The target is a gamma-glutamylcyclotransferase from Bacteroidota, or possibly one domain of it.

Target sequence: MRDLASIPALIIYGSLAPGESNHSVMDPIKGEWKKATIKGKLQEGGWGSSLGYNGFIPVSSEDAETINCYVLFSEDLPANWDYLDEFEGDGYRRIQTEYELENDQKGIGFIYALNE

The starting binder is a 75-residue helical miniprotein: KPDFMDLAGEKAQELGFKTYKEFADYLEENRDEEGIEEMIDNVAKDAREELSPEEQKRNILQYDFFLRLFKEAIQ

Computed backbone of the complex, before any changes:
Amino acid sequence: MRDLASIPALIIYGSLAPGESNHSVMDPIKGEWKKATIKGKLQEGGWGSSLGYNGFIPVSSEDAETINCYVLFSEDLPANWDYLDEFEGDGYRRIQTEYELENDQKGIGFIYALNE
Amino acid sequence: KPDFMDLAGEKAQELGFKTYKEFADYLEENRDEEGIEEMIDNVAKDAREELSPEEQKRNILQYDFFLRLFKEAIQ
């Protein structure tokens, strides 16, 4: 059984999540989806806001809010970073932040935040 | 520099749709009207024409995504 901490992780908080309008973009990327939370803020910006999906920004702990999200754990992510970066566009940047799973496990995953 | 989805959003705003959600809602409500699919095509074409050939190559996924998203709204 593989340790989740050793598997590449992408935090998804918007339209790409299971049950959301653009989830099919993730079809080429196989993996396991788990519910999670992250700390930060969702702010208007990027083209996704026009679809109703505000973008993540990191903020200080005193300003941070708890945001519900998913983490996709996938060995396919390294081969698909270019695909995902192209889809998200230059209005977003891929950074790392801490997530917390429903079982209280914490880890570091990649997330598309507003660029700026 | 803007990507395709930014430019297409601007083209939809020129037609009076402040957001992609407003554009999608309009398309769904009017899907039986003549010219609705052409409206989608024209927004995409006008946005793509603002990009250089090199920029068009880098934006092919957003271009294809735009067409799929809004044409599915009228099916």
């Amino acid at each position: 059984m593989r340790d989740l901490a050793s598997i590449p992780a992408l935090i998804i908080y918007g339209s790409l999540a299971p049950g959301e309008s653009n989830h099919s973009v993730m079809d080429p990327i196989k993996g396991e989806w788990k519910k999670a939370t992250i700390k930060g803020k969702l702010q208007e910006g990027g083209w996704g806001s026009s679809l109703g999906y505000n973008g993540f920004i990191p903020v200080s702990s005193e300003d941070a809010e708890t945001i519900n999200c998913y983490v996709l754990f996938s060995e396919d992510l390294p081969a698909n970073w270019d695909y995902l970066d192209e889809f998200e566009g230059d209005g977003y940047r891929r950074i790392q932040t801490e997530y917390e799973l429903e079982n209280d496990q914490k880890g570091i995953g990649f997330i598309y935040a507003l660029n700026e | 520099k803007p990507d395709f989805m930014d430019l297409a959003g601007e083209k939809a705003q020129e037609l009076g749709f402040k957001t992609y959600k407003e554009f999608a809602d309009y398309l769904e409500e009017n899907r039986d009207e003549e010219g609705i699919e052409e409206m989608i095509d024209n927004v995409a074409k006008d946005a793509r024409e603002e990009l250089s050939p090199e920029e068009q190559k880098r934006n092919i996924l957003q271009y294809d995504f735009f067409l799929r998203l809004f044409k599915e709204a009228i099916q």

The site combines the target's hydrophobic Val25, Trp47, Leu51, Tyr83 and Phe87 with polar Ser50, acidic Glu86 and a loop of Gly89, Asp90 and Gly91. The binder meets it with its N-terminal end, the start of helix 2 and one face of helix 4. All structures and binding effects here come from computation rather than experiment. Each mutant is made from the current lead, the best design so far, and compared with it.

## Mutant 1: K1E

K1E reverses the charge of the binder's first side chain, which grazes target Asp90. The mutant is predicted to bind worse and is set aside. It cannot be placed reliably on the target, but repulsion between glutamate and Asp90 is a plausible cause.

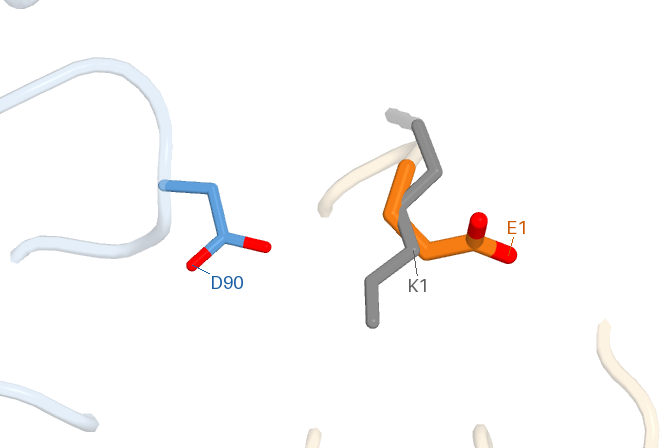
K1E beside target Asp90, overlaid on the earlier design's pose, with the old side chain gray, the new one orange and target residues blue. Each close-up shows one of several predicted models, with close polar atoms joined by dashes; only those that persist from model to model count as bonds in the text.

## Mutant 2: N59R

Binder Asn59, in helix 4, has only marginal contact with target Glu86, and N59R makes it long and positively charged. The predicted effect is negative. The modelled complex is too uncertain to explain why, though a nearby acid is evidently not enough to favor arginine.

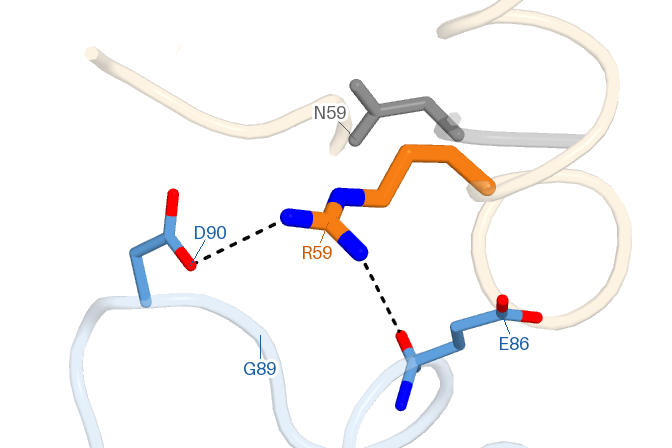
N59R with target Glu86, Gly89 and Asp90.

## Mutant 3: Q62Y

Q62Y puts an aromatic ring in place of a helix 4 glutamine that hydrogen-bonds to the backbone of target Phe87. This mutant is predicted to bind worse. No dependable binding geometry emerges, and tyrosine probably cannot reproduce the amide's bond in the same space.

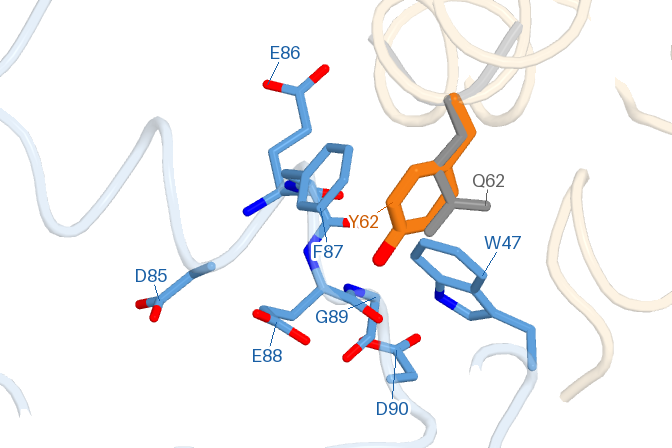
Q62Y, overlaid on the earlier design's pose, with target Trp47 and Asp85 through Asp90.

## Mutant 4: Y20L

At the start of helix 2, binder Tyr20 rests against target Ser50 and Leu51, and its backbone hydrogen-bonds to Ser50. Y20L substitutes a smaller, aliphatic side chain. The mutant is predicted to bind better and becomes the current lead.

Leucine keeps all those contacts. Elsewhere, binder Leu61, Gln62 and Phe70 gain packing against target Phe87, Trp47 and Leu51, respectively. Less bulk at position 20 may let helix 4 settle closer.

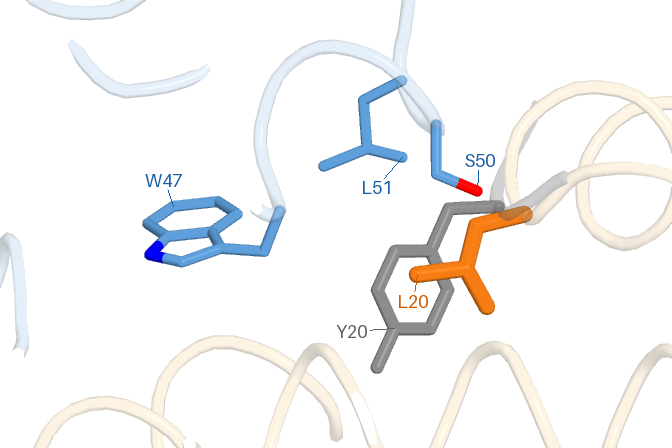
Y20L with target Trp47, Ser50 and Leu51.

## Mutant 5: I60A

I60A trims a helix 4 isoleucine that only brushes target Glu86. The predicted effect is positive, so the mutation joins Y20L in the current lead. Alanine makes equally little contact, and the Leu61 and Gln62 packing just gained disappears. The contacts do not explain this improvement.

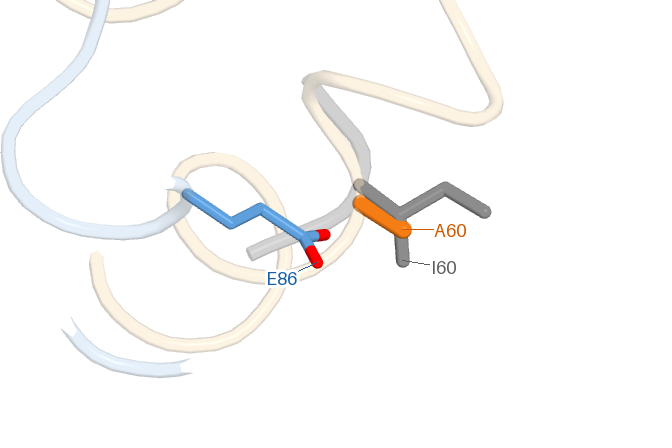
I60A beside target Glu86.

## Mutant 6: A60N

A60N replaces that alanine, at the fringe of target Glu86, with a polar amide. Predicted binding is essentially unchanged, and Ala60 stays. Asparagine also only skims Glu86, suggesting that this position contributes little through direct contact.

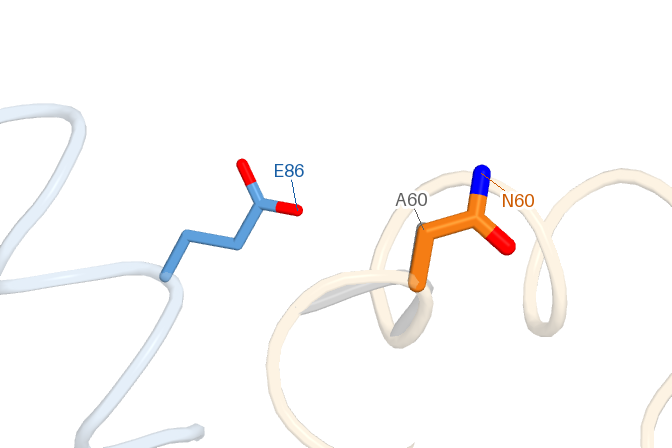
A60N beside target Glu86.

## Mutant 7: L61R

Binder Leu61, in helix 4, lies against target Tyr83 and Glu86, and L61R gives it a positive charge. The mutant is predicted to bind far worse. Its placement is unresolved, but the likely cost is the loss of compact nonpolar packing against Tyr83.

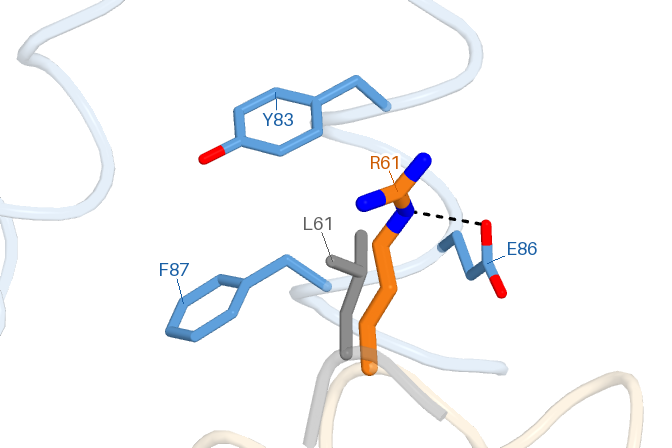
L61R with target Tyr83, Glu86 and Phe87.

## Mutant 8: F65L

F65L removes a helix 4 ring that, in the current lead, contacts target Val25 and Phe87. The predicted effect is strongly negative. No trustworthy arrangement of the complex results. Since leucine is also hydrophobic, the ring's reach and flat surface probably matter.

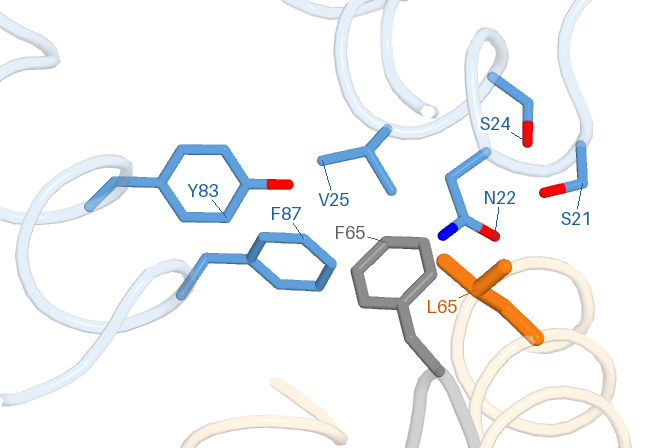
F65L with target Ser21, Asn22, Ser24, Val25, Tyr83 and Phe87.

## Mutant 9: L61P

L61P exchanges the leucine next to target Tyr83 and Glu86 for proline. This mutant is predicted to bind worse. Proline touches Tyr83 and Phe87, while binder Gln62 gains contact with target Trp47, and binder Phe65 with target Asn22 and Trp47. These additions may fail to offset proline's shorter reach and its constraint on the helix backbone.

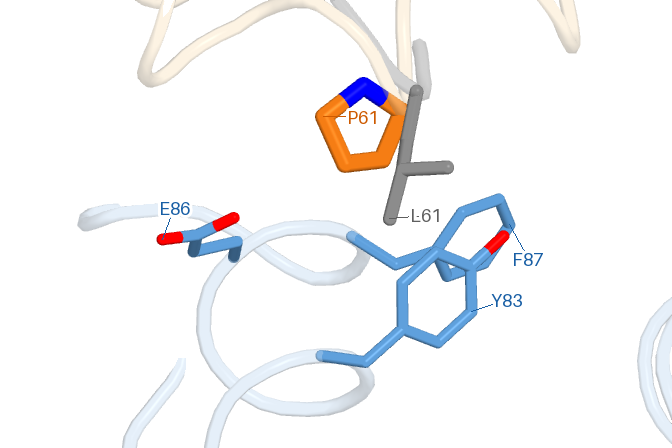
L61P with target Tyr83, Glu86 and Phe87.

## Mutant 10: L61K

L61K places lysine where the same leucine meets target Tyr83 and Glu86. A large negative effect is predicted. Lysine retains both contacts and even forms a salt bridge with Glu86, which probably does not repay the cost of stripping water from its charge. Both positive residues fare worse here than nonpolar proline, consistent with a preference for hydrophobic packing.

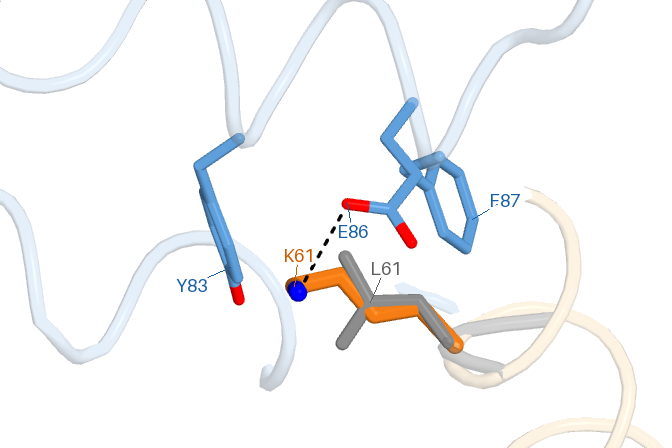
L61K with target Tyr83, Glu86 and Phe87.

## Mutant 11: Q62I

Q62I swaps the glutamine bonded to the backbone of target Phe87 for a branched hydrocarbon. The mutant is predicted to bind much worse. Its contacts cannot be assigned with confidence, but isoleucine's side chain cannot hydrogen-bond, which likely contributes to the loss.

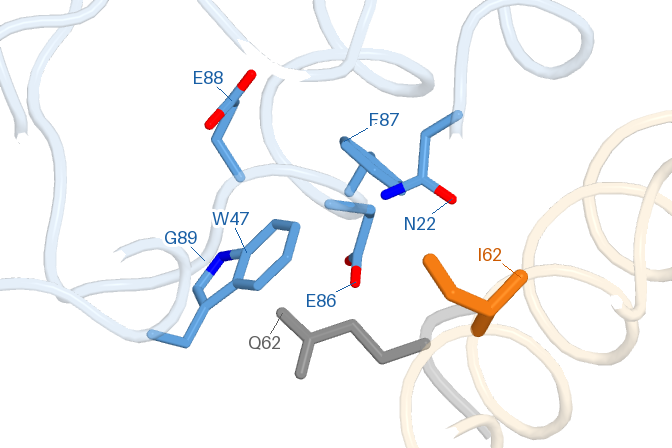
Q62I with target Asn22, Trp47 and Glu86 through Gly89.

## Mutant 12: K1S

In the current lead, binder Lys1 forms a salt bridge with target Asp90, and K1S substitutes a short, neutral side chain. The mutant is predicted to bind better, and K1S is carried forward with Y20L and I60A.

Serine hydrogen-bonds to Asp90, while binder Asp3 and Asp6 gain contact with target Trp47. A shorter link to Asp90 may draw the N-terminal segment closer to the target.

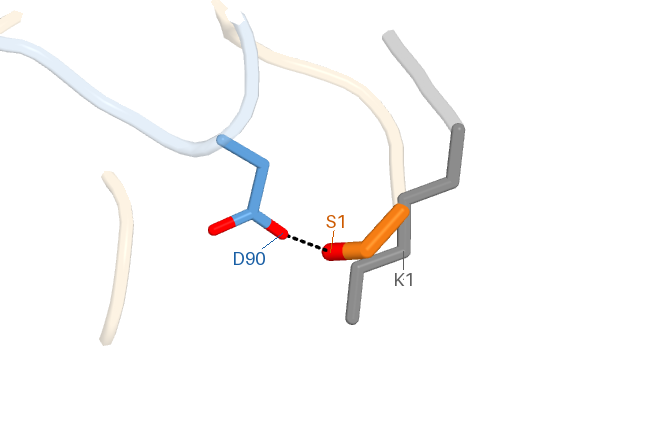
K1S beside target Asp90.

## Mutant 13: D3E

Binder Asp3, in the N-terminal loop, touches target Trp47 and Gly89 and hydrogen-bonds to the backbones of Asp90 and Gly91, despite Asp90's like charge. D3E lengthens it by one methylene. The predicted effect is strongly negative. The binding geometry becomes uncertain, and with charge unchanged, the likely explanation is that glutamate overshoots those backbone partners.

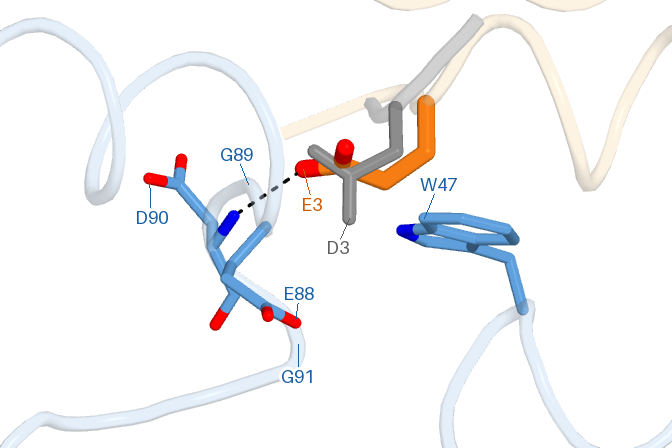
D3E with target Trp47 and Glu88 through Gly91.

## Mutant 14: Q62H

Q62H introduces a polar ring where glutamine bonds to the backbone of target Phe87. This mutant is predicted to bind far worse and has no well-defined placement. Histidine can hydrogen-bond, so this result, together with those for tyrosine and isoleucine, suggests a need for glutamine's particular reach and flexibility.

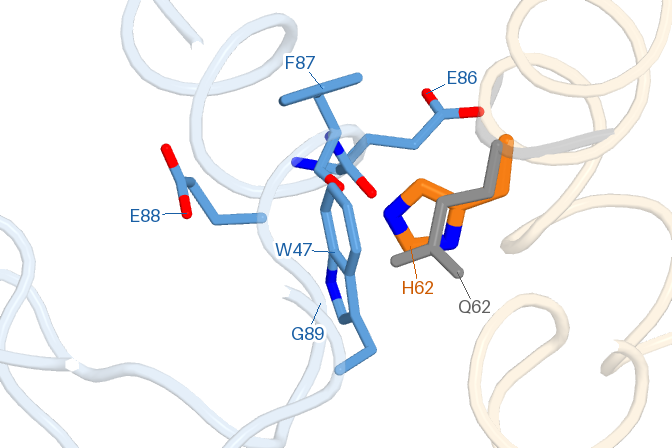
Q62H, overlaid on the earlier design's pose, with target Trp47 and Glu86 through Gly89.

## Mutant 15: D3Y

D3Y replaces the aspartate bonded to the backbones of target Asp90 and Gly91 with a large, neutral aromatic. The predicted effect is large and negative. No reliable complex is obtained. Any relief of repulsion from Asp90 is probably outweighed by losing a short carboxylate that fits the loop.

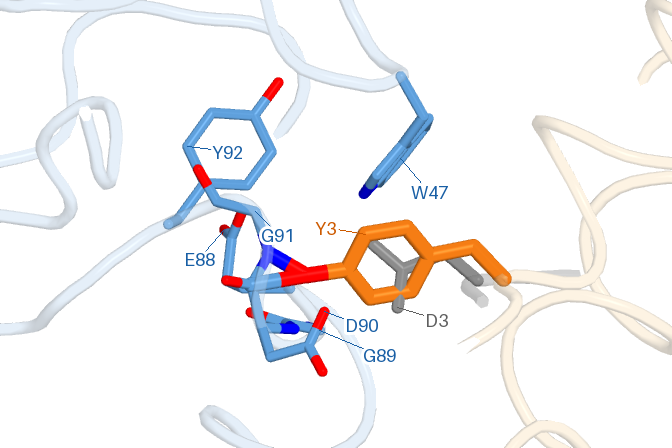
D3Y with target Trp47 and Glu88 through Tyr92.

## Mutant 16: F70V

F70V shrinks a helix 4 residue that leans on target Leu51. The mutant is predicted to bind much worse. Valine makes no consistent contact with the target, and neighboring binder Leu69 loses its contact with target Ser21. The ring may both reach Leu51 and hold this part of the helix in position.

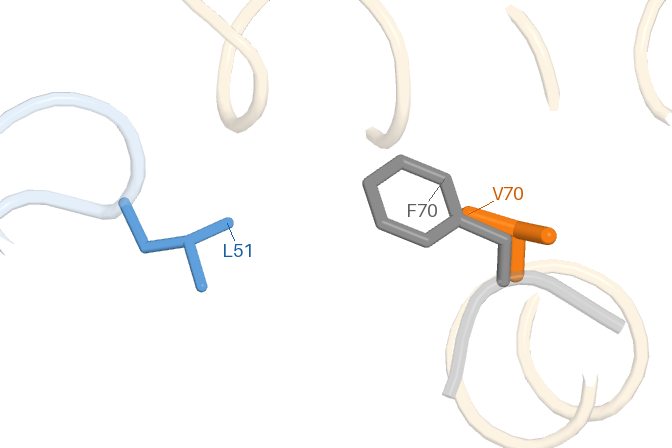
F70V beside target Leu51.

## The final design

The best design is mutant 12, which carries K1S, Y20L and I60A and is predicted to bind far better than the start, with a confidently modelled interface.

Final sequence: SPDFMDLAGEKAQELGFKTLKEFADYLEENRDEEGIEEMIDNVAKDAREELSPEEQKRNALQYDFFLRLFKEAIQ

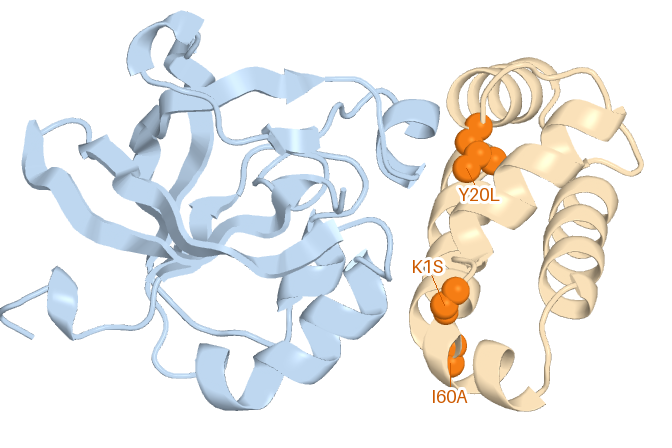
The final complex, with the target pale blue, the binder pale orange and the side chains changed by K1S, Y20L and I60A as orange spheres.

## What this target wants

The predictions favor a hydrophobic face on binder helix 4: Leu61 against target Tyr83, Glu86 and Phe87, Phe65 against target Val25 and Phe87, and Phe70 against target Leu51. They also favor precise hydrogen bonds to the target's backbone, from binder Gln62 to Phe87 and from binder Asp3 to Asp90 and Gly91.

The backbones of binder residues 20 and 21 pair with target Ser50, with leucine preferred to tyrosine at 20. Serine is favored at position 1, and alanine or asparagine over isoleucine at 60. Binder Met5, Asp6, Thr19, Lys21 and Leu69 also make contact, but their side-chain preferences are untested.

The predictions argue against smaller side chains at 65 and 70, replacing Asp3 or Gln62 even with other polar residues, glutamate at 1 and proline at 61. They also disfavor positive charge at 59 or 61, despite the nearby target Glu86.